# Reshaping an antibody against Sm D2

The surface covered by this antibody Fv is a stretch of strands and neighbouring loops, mixing hydrophobic, polar and charged side chains, on small nuclear ribonucleoprotein Sm D2 from Pentapetalae. All structures and binding effects described here are computed, and none is measured.

Target: MEEDVPVLINCRNIKKLFGHVRAFDRHCNMVLENVNEMWTETPKTGKGKKKAQPVNKDRVISKMFLRGDSVIIVLRNPK

Starting design: VH: QVQLQQSGDDLVKPGASVKLSCKASGYDFRYAYIDWIKQRPGQGLEWIGRILPVIDMVYYNEIFKGKATLTVDISSSTAYIQLSSLSSEDSAVYFCARNSRRGGPAYYWGQGTSVTVSS VL: DIQMTQSPASLSASVGETVTITCRTSGDISKYLAWYQQKQGKSPQLLVYNADKLADGVPSRFSGSGSVTQYTLKISSLQPEDFGNYYCQHYYQTPRTFGGGTKVEIK

Backbone model:
Amino acid sequence: MEEDVPVLINCRNIKKLFGHVRAFDRHCNMVLENVNEMWTETPKTGKGKKKAQPVNKDRVISKMFLRGDSVIIVLRNPK
Amino acid sequence: QVQLQQSGDDLVKPGASVKLSCKASGYDFRYAYIDWIKQRPGQGLEWIGRILPVIDMVYYNEIFKGKATLTVDISSSTAYIQLSSLSSEDSAVYFCARNSRRGGPAYYWGQGTSVTVSS
Amino acid sequence: DIQMTQSPASLSASVGETVTITCRTSGDISKYLAWYQQKQGKSPQLLVYNADKLADGVPSRFSGSGSVTQYTLKISSLQPEDFGNYYCQHYYQTPRTFGGGTKVEIK
């Protein structure tokens, strides 16, 4: 079998998913594995003294189903 | 063969900055995280942060924000860490590491670069 | 942030003994835990990933176990080459915190 190639998926909720596609259908519904879910937060109180810089957040998801209507762009093996 | 070759040891003055490099080979540099880890003499491991080259996305341990800056140069397959406003507490060995193929913990390690901040 | 409490800080054991090192976490890390061995002057080497899976080339006398917030590395039939420092690390989320380490000395 060919080697797994991770994909980067931009979702409507502004999160990014970096992981491996196990299955997909013609509507871009997907089963993903070994997913690093990534997003950015701005600190709630915005301390003011130091510019309230965005903080990159992530968590690991072993396996997930992703509805195709949540997908904006799929990037695999960019040029 | 995945390899991470780190730059040579540095002796630097307090207050200066230093930029350490980690040159990767044997895989597609764009699609794997590079982590940076600090180890002071005789002490444990501290996770500094990690970078995903394909989208230039950086994650920091909050205690290193402002101290460390992680960057990459995709054309040379090289990751960098810049340490600013050096003090004696920054004297340490700095490792770069890459995760295993499917993500997860650091599996491939560079040899480490020793930074010594002169008194 | 998830805190990592590793114990003991050091231990001494004879060749052939079995030793156990424990890592406790302040939150559920869902088995996203690794164990590393580091010999003096060398880079760390991965022993166990996902709490209970051996990395390639690691002798079967090493084993990991645990779940949720409590994890264990076991070294059965300790060998002279096993002395050194051992660290746990979680990689569930940022920051990917290491435990404080355990120094294993061979009598």
């Amino acid at each position: 079998m060919e080697e797994d190639v991770p994909v980067l998926i931009n979702c409507r909720n502004i999160k990014k998913l970096f992981g491996h596609v196990r299955a997909f259908d013609r509507h871009c519904n997907m089963v993903l594995e070994n997913v690093n879910e990534m997003w950015t937060e701005t600190p709630k109180t915005g301390k003011g003294k130091k510019k309230a810089q965005p903080v990159n957040k992530d968590r690991v998801i072993s396996k997930m189903f992703l509805r195709g209507d949540s997908v904006i762009i799929v990037l695999r093996n960019p040029k | 063969q995945v390899q991470l070759q780190q730059s040579g040891d540095d002796l630097v003055k307090p207050g200066a900055s230093v930029k350490l490099s980690c040159k990767a080979s044997g895989y597609d540099f764009r699609y794997a995280y590079i982590d940076w880890i600090k180890q002071r003499p005789g002490q444990g491991l501290e996770w500094i942060g990690r970078i995903l080259p394909v989208i230039d996305m950086v994650y920091y341990n909050e205690i290193f924000k402002g101290k460390a800056t992680l960057t990459v140069d995709i054309s040379s397959s090289t990751a960098y860490i810049q340490l600013s406003s050096l003090s004696s507490e920054d004297s340490a060995v700095y490792f770069c590491a890459r995760n295993s193929r499917r993500g997860g913990p650091a599996y491939y390690w560079g040899q480490g670069t020793s930074v010594t901040v002169s008194s | 942030d998830i805190q990592m409490t590793q114990s003991p800080a050091s231990l001494s054991a004879s060749v052939g003994e079995t030793v156990t090192i424990t890592c406790r976490t302040s939150g559920d890390i869902s088995k996203y835990l690794a164990w590393y061995q580091q010999k003096q002057g060398k880079s760390p080497q991965l022993l166990v990933y996902n709490a209970d899976k051996l990395a390639d080339g690691v002798p079967s006398r090493f084993s990991g176990s645990g779940s949720v917030t409590q994890y264990t590395l076991k070294i059965s039939s300790l060998q002279p080459e096993d002395f050194g420092n051992y660290y746990c690390q979680h990689y569930y989320q940022t920051p990917r915190t290491f435990g404080g380490g355990t120094k294993v000395e061979i009598k």

H: and L: mark the binder's heavy and light chains, and residues without a prefix belong to the target. Numbering is sequential along each chain. Each round makes its swaps on the running best, initially the starting design.

## Round 1: H:Y33D + H:I55S + H:R101Y

Problem: H:Tyr33 packs against and hydrogen-bonds to Asn36, H:Ile55 touches Leu8, and H:Arg101 forms a salt bridge with Glu3. Should this variant be considered a downgrade?

Solution: Yes, a predicted downgrade. None of the new residues holds a steady contact, and the pose shifts. Lost packing and charge pairing probably contribute, though no swap can be singled out.

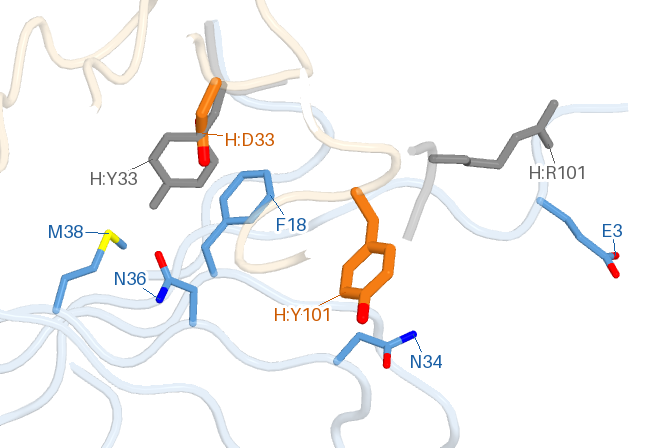
H:Y33D and H:R101Y near Glu3, Phe18 and Asn36, with old side chains gray, new ones orange and target residues blue. Each close-up shows one of several predicted models, with close polar atoms joined by dashes; the text follows the consensus of the predictions, so the two can differ.

## Round 2: H:L52Y + H:V54A

Problem: In CDR-H2, H:Leu52 rests on Phe18 and H:Val54 grazes Pro78. Are these swaps bad news for binding?

Solution: No, the predicted news is neither good nor bad. Tyrosine still covers Phe18, and alanine stays marginal. H:Ile55 trades Leu8 for Phe18, so packing seems merely redistributed.

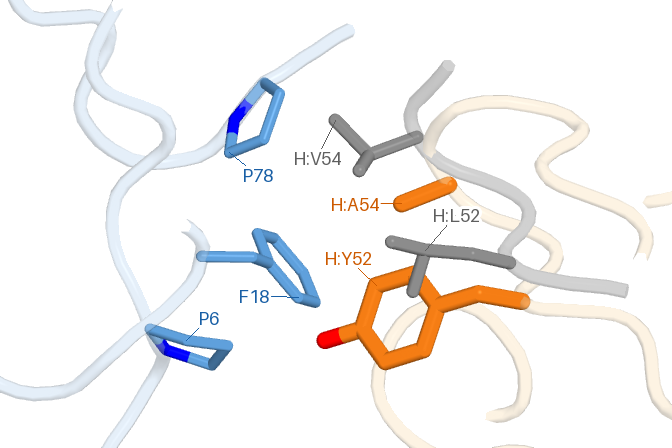
H:L52Y and H:V54A beside Pro6, Phe18 and Pro78.

## Round 3: H:V58T + L:T94S

Problem: The H:Val58 backbone hydrogen-bonds to Asn56, while L:Thr94 bonds to Asp58 through backbone and side chain. Do these swaps favour or disfavour binding?

Solution: They favour predicted binding, and the variant becomes the running best. Threonine and serine preserve the same hydrogen bonds, so the contacts do not explain the gain.

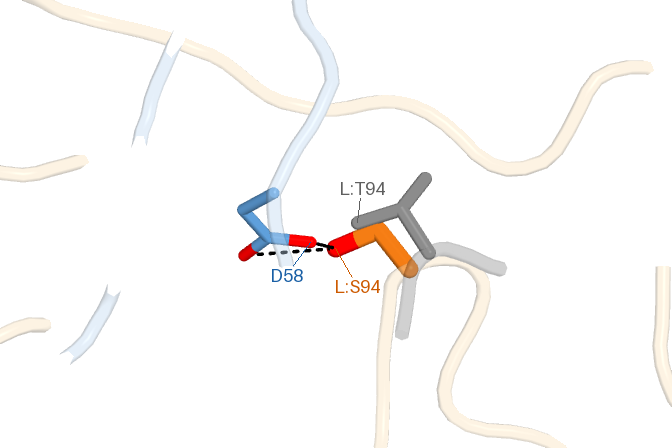
L:T94S beside Asp58.

## Round 4: H:R50G + H:Y59S + L:Y32V

Problem: H:Arg50 brushes Asp58, and H:Tyr59 lies across Met38, Asn56, Lys57 and Asp58. L:Tyr32 touches Val60 and bonds to the Ser62 backbone. Do these swaps reduce binding?

Solution: Yes, they reduce predicted binding. Glycine loses contact, serine only skims Asp58, and valine keeps Val60 without the Ser62 bond. Together, the smaller side chains probably leave too much surface uncovered.

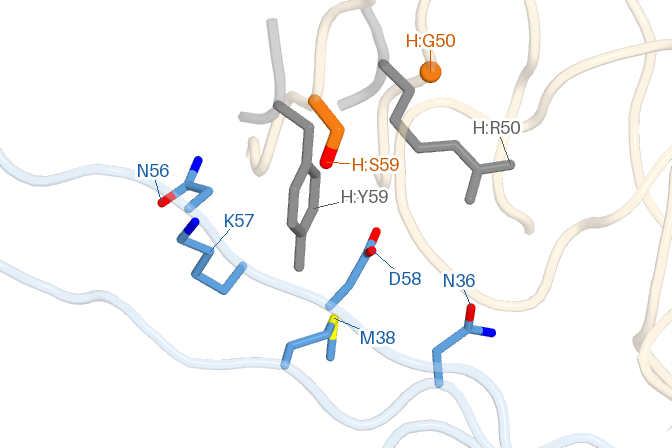
H:Y59S and H:R50G near Met38, Asn56, Lys57 and Asp58.

## Round 5: H:Y59F

Problem: H:Tyr59 spans Met38 and Asn56 through Asp58. Good or bad for binding: removing its hydroxyl?

Solution: Good, by prediction, and this is the new running best. Phenylalanine keeps those contacts, while H:Tyr33 and H:Leu52 now reach Met38 too. The less polar ring may let a hydrophobic cluster close around the methionine.

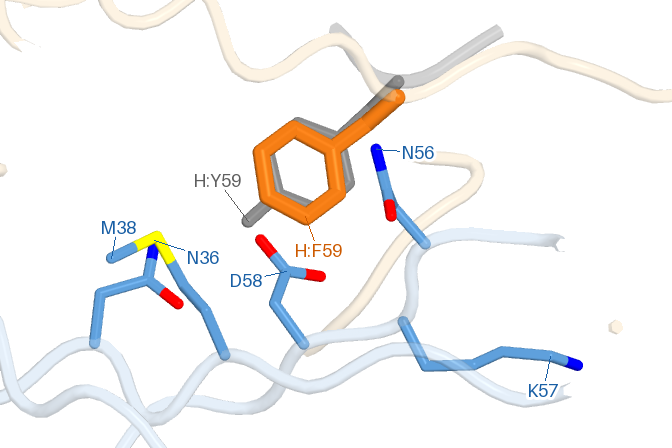
H:Y59F against Met38, Asn56, Lys57 and Asp58.

## Round 6: H:D28N + H:Y31N + H:R101H

Problem: H:Asp28 grazes Asn77, H:Tyr31 packs against Phe18 and Asn77, and H:Arg101 now only brushes Glu3 and His20. Is this variant a downgrade from the running best?

Solution: No, essentially a lateral move in the model. H:Asn28 remains marginal, H:Asn31 settles on Pro6, and H:His101 meets Met1 and Glu3. These contacts may offset those surrendered.

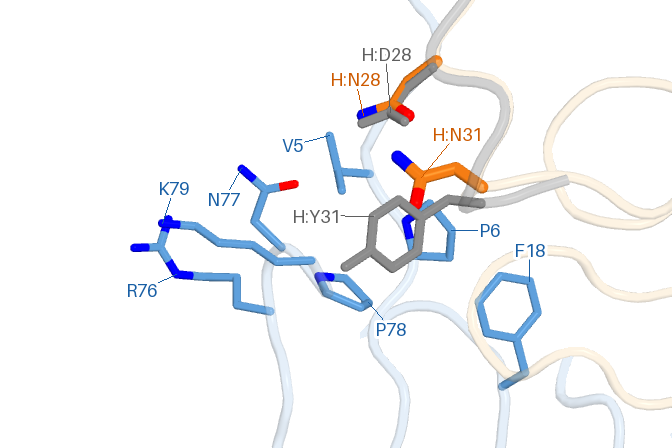
H:Y31N and H:D28N near Pro6, Phe18 and Asn77.

## Round 7: H:R101H

Problem: H:Arg101, in CDR-H3, lightly touches Glu3 and His20. Is this swap alone bad news?

Solution: No, neither good nor bad for predicted binding. Histidine finds no steady partner, suggesting that the arginine contributes little here.

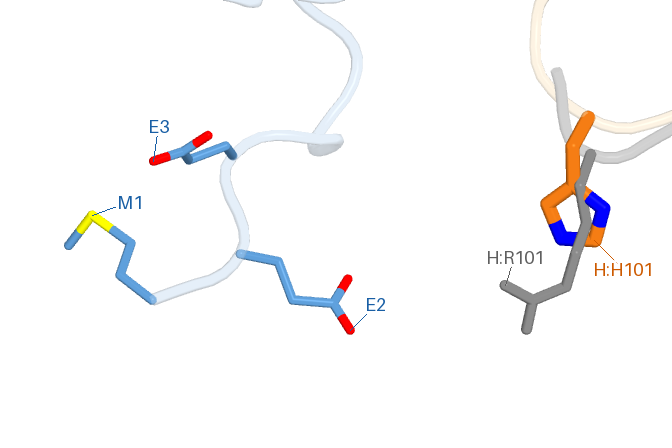
H:R101H near Met1, Glu2 and Glu3.

## Round 8: H:Y31N

Problem: H:Tyr31, in CDR-H1, leans on Phe18 and Asn77. Does this swap alone favour or disfavour binding?

Solution: It is predicted to do neither. Asparagine touches Pro6, and H:Arg30 gains a hydrogen bond to the Pro78 backbone, perhaps compensating for the missing ring.

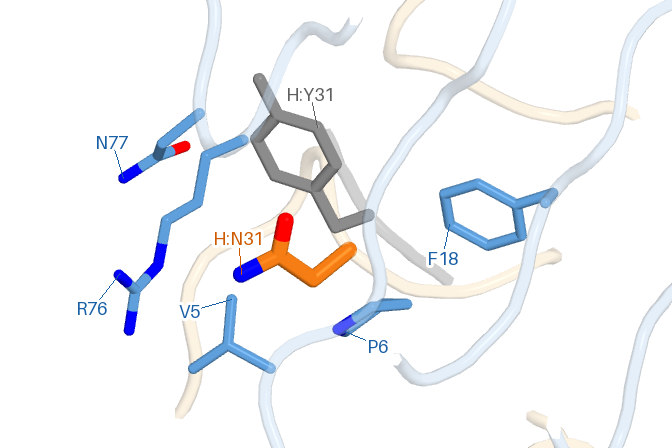
H:Y31N among Pro6, Phe18 and Asn77.

## Round 9: H:T58K + L:Y32F

Problem: H:Thr58 bonds to Asn56 through its backbone, and L:Tyr32 contacts Val60 and bonds to the Ser62 backbone. Do these swaps reduce binding?

Solution: No, modelled binding holds. Lysine keeps the backbone bond, and phenylalanine packs against Val60 and Ser62. A new salt bridge from H:Arg50 to Asp58 may help offset the lost hydroxyl bond.

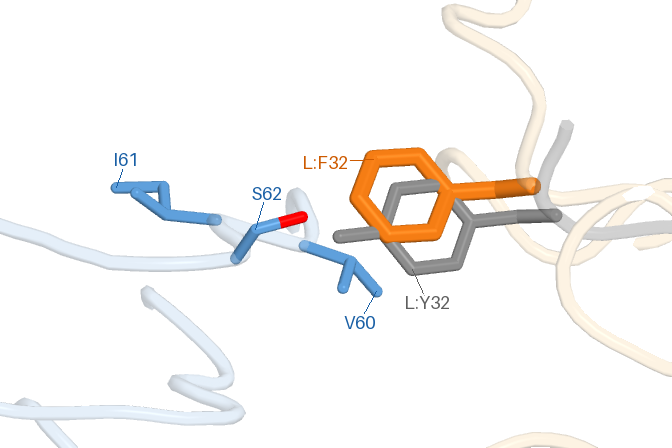
L:Y32F beside Val60, Ile61 and Ser62.

## Round 10: H:Y31N + H:R101H

Problem: H:Tyr31 contacts Phe18 and Asn77, while H:Arg101 skims Glu3 and His20. Good or bad for binding: both swaps together?

Solution: Neither, according to the prediction. H:Asn31 again touches Pro6, and histidine only grazes Glu2, Asp4 and His20. The pair behaves like each swap alone.

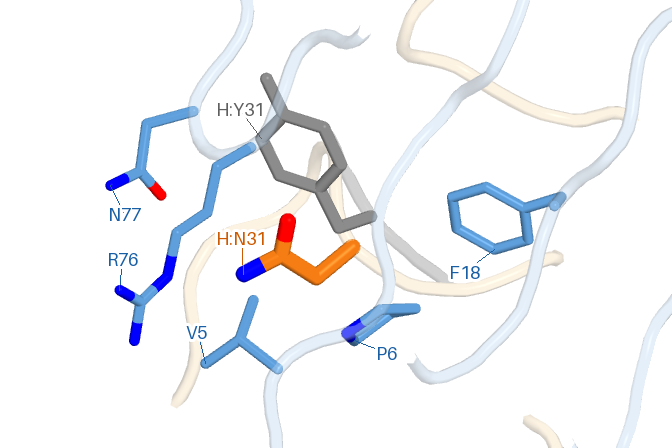
H:Y31N near Pro6, Phe18 and Asn77.

## Round 11: H:G103T

Problem: H:Gly103 has no steady contact with the target. Should the threonine variant be considered a downgrade?

Solution: No, a predicted lateral move. Threonine packs against Pro6 and Phe18 and bonds to the Asn34 backbone, while H:Arg101 pairs with Asp4. Why these additions bring no gain is unclear.

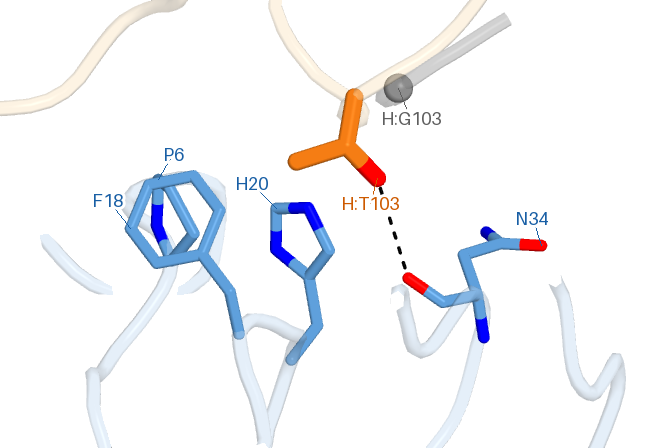
H:G103T among Pro6, Phe18, His20 and Asn34.

## Round 12: H:F59K

Problem: H:Phe59 covers Met38 and Asn56 through Asp58. Is lysine here bad news for binding?

Solution: Yes, very bad news for predicted binding. The model no longer places the binder reliably. Although Asp58 offers an opposite charge, a flexible, charged chain probably cannot replace the ring's broad packing.

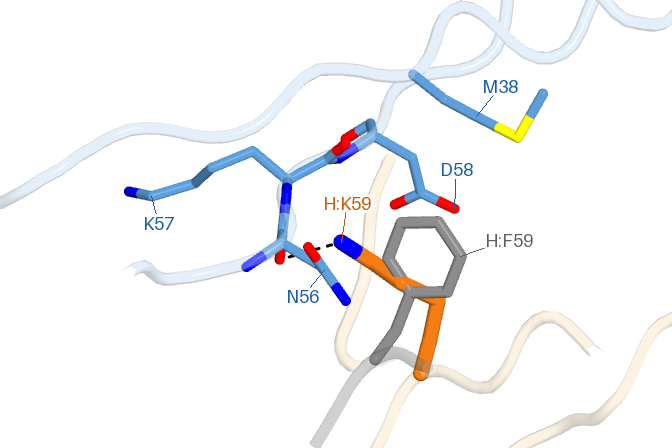
H:F59K with Met38, Asn56, Lys57 and Asp58.

## Round 13: L:Q93R

Problem: L:Gln93, in CDR-L3, lies against Arg59. Does this swap favour or disfavour binding?

Solution: Neither, in the model. Arginine keeps the contact despite the like charge, perhaps because both charged tips can reach water.

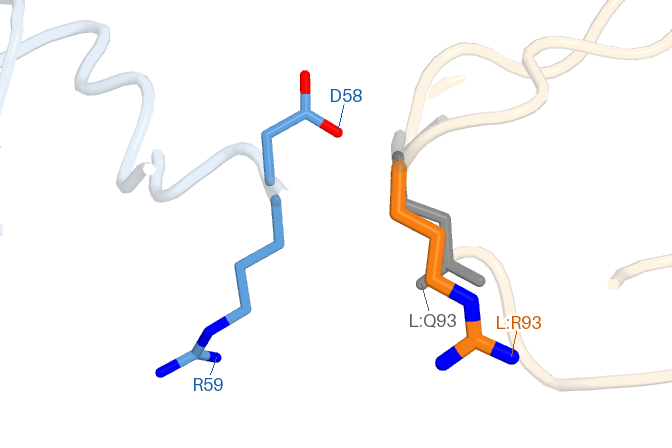
L:Q93R beside Asp58 and Arg59.

## Round 14: H:Y31F + H:R50H + H:M57L

Problem: H:Tyr31 touches Phe18 and Asn77, H:Arg50 grazes Asn36 and Asp58, and H:Met57 packs against Met38, Trp39 and Asn56. Do these swaps reduce binding?

Solution: Yes, computed binding falls. Phenylalanine contacts Pro6, Asn77 and Pro78, and histidine bonds to Asp58, but leucine misses Trp39. H:Tyr33 also loses Phe18 and Met38, so a loosened hydrophobic centre may be responsible.

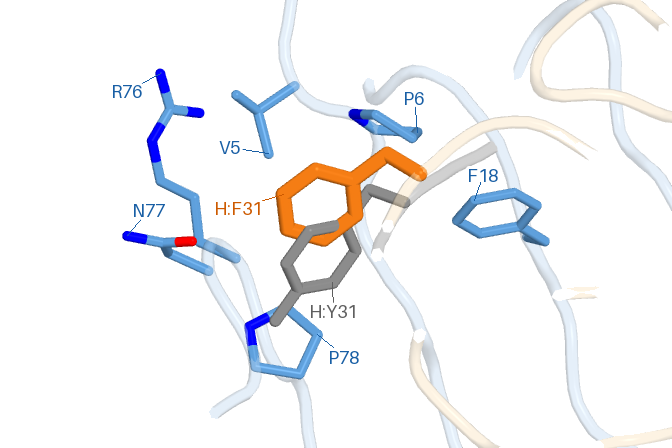
H:Y31F near Pro6, Phe18, Asn77 and Pro78.

## Round 15: H:L52Q + L:S94Q

Problem: H:Leu52 bridges Phe18 and Met38, and L:Ser94 holds Asp58 through backbone and side chain. Good or bad for binding: glutamine at both?

Solution: Bad, by prediction. H:Gln52 keeps Phe18 but loses Met38, and L:Gln94 retains only the backbone bond. Either loss could matter, and a new salt bridge from H:Asp56 to Lys16 does not rescue the variant.

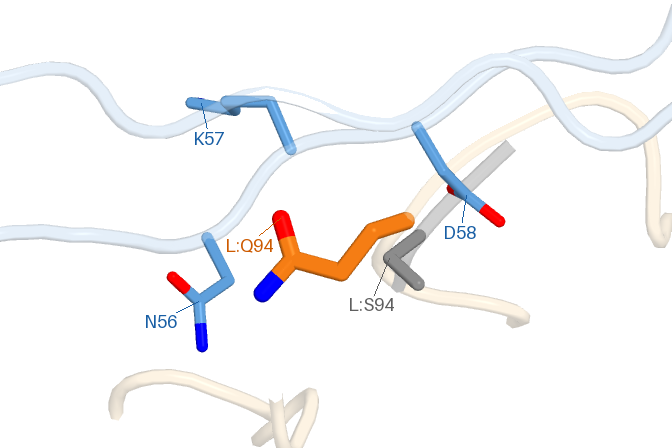
L:S94Q near Asn56, Lys57 and Asp58.

## Round 16: H:R30K + H:I55L + H:F59E

Problem: H:Arg30 lacks a steady partner, H:Ile55 touches Leu8 and Lys16, and H:Phe59 spans Met38 and Asn56 through Asp58. Is this variant a downgrade?

Solution: Yes, a large predicted downgrade, with no dependable pose. Glutamate is the likeliest cause, since it removes the ring and brings negative charge near Asp58, but it is not tested alone.

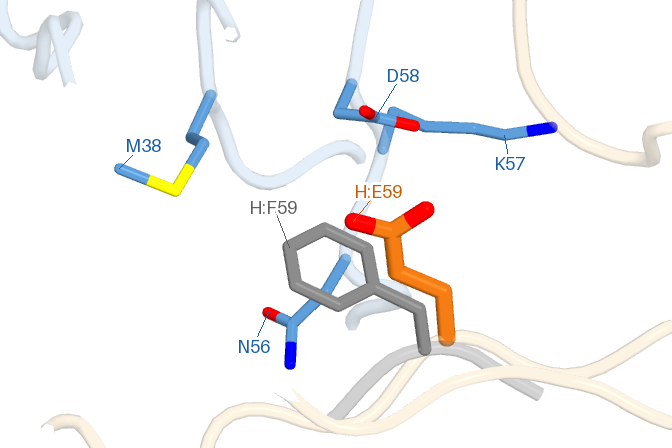
H:F59E with Met38, Asn56, Lys57 and Asp58.

## Round 17: H:D28N + H:Y31N + H:V54F

Problem: H:Asp28 brushes Asn77, H:Tyr31 rests on Phe18 and Asn77, and H:Val54 has no steady contact. Are these swaps bad news for binding?

Solution: No, the prediction is good news, and the variant becomes the running best. H:Phe54 nestles among Leu8, Phe18, Leu75 and Asn77. Both asparagines bond to the Pro78 backbone, and H:Asn31 touches Pro6. The asparagines bring no gain in round 6, which points to the ring filling a hydrophobic patch, though the swaps may cooperate.

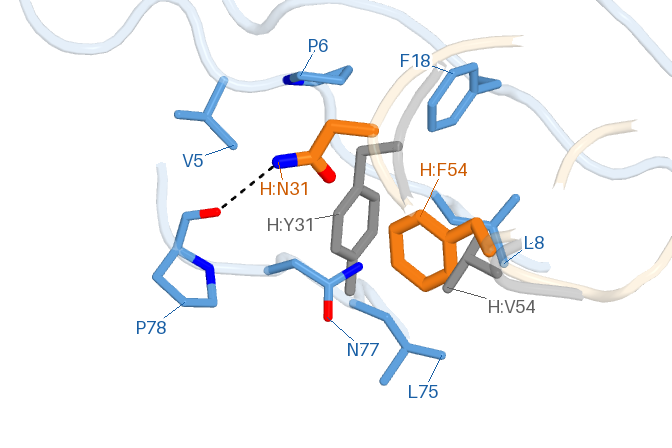
H:Y31N and H:V54F among Pro6, Leu8, Phe18, Leu75, Asn77 and Pro78.

## The resulting design

The best design overall carries H:D28N + H:Y31N + H:V54F + H:V58T + H:Y59F + L:T94S. It is predicted to bind far better than the start, with a confidently modelled interface.

Final design: VH: QVQLQQSGDDLVKPGASVKLSCKASGYNFRNAYIDWIKQRPGQGLEWIGRILPFIDMTFYNEIFKGKATLTVDISSSTAYIQLSSLSSEDSAVYFCARNSRRGGPAYYWGQGTSVTVSS VL: DIQMTQSPASLSASVGETVTITCRTSGDISKYLAWYQQKQGKSPQLLVYNADKLADGVPSRFSGSGSVTQYTLKISSLQPEDFGNYYCQHYYQSPRTFGGGTKVEIK

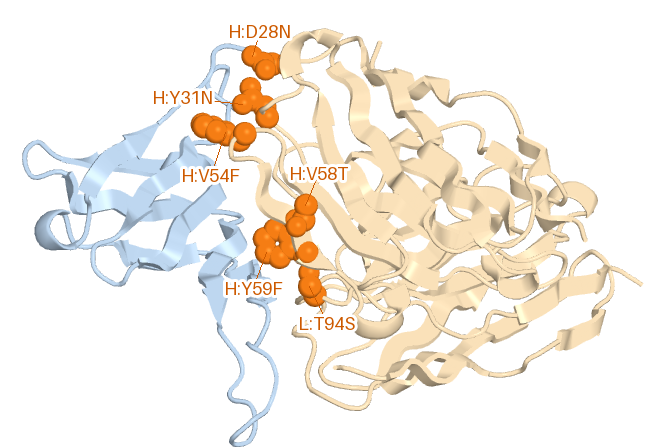
The whole complex, with the target pale blue, the binder pale orange and side chains changed from the start as orange spheres.

## What this target wants

The predictions favour hydrophobic coverage of the target's strands. Phenylalanine at H:59 covers Met38 and Asn56 through Asp58, and phenylalanine at H:54, alongside asparagines at H:28 and H:31, covers Leu8, Phe18 and Leu75. H:Tyr33, H:Leu52, H:Ile55 and H:Met57 complete this packing.

Around it, the modelled interface favours matched polar partners: a small hydroxyl residue at L:94 and arginine at L:96 for Asp58, and H:Arg102 for Asp4 and Glu33. Backbone hydrogen bonds join H:58 to Asn56 and L:92 to Val60. H:101, H:103 and L:93 tolerate the swaps tried, without benefit.

Above all, the predictions argue against a charged residue at H:59. They also discourage combinations that strip large contacting side chains, loosen the packing around Phe18 and Met38, or remove the L:94 side-chain bond to Asp58.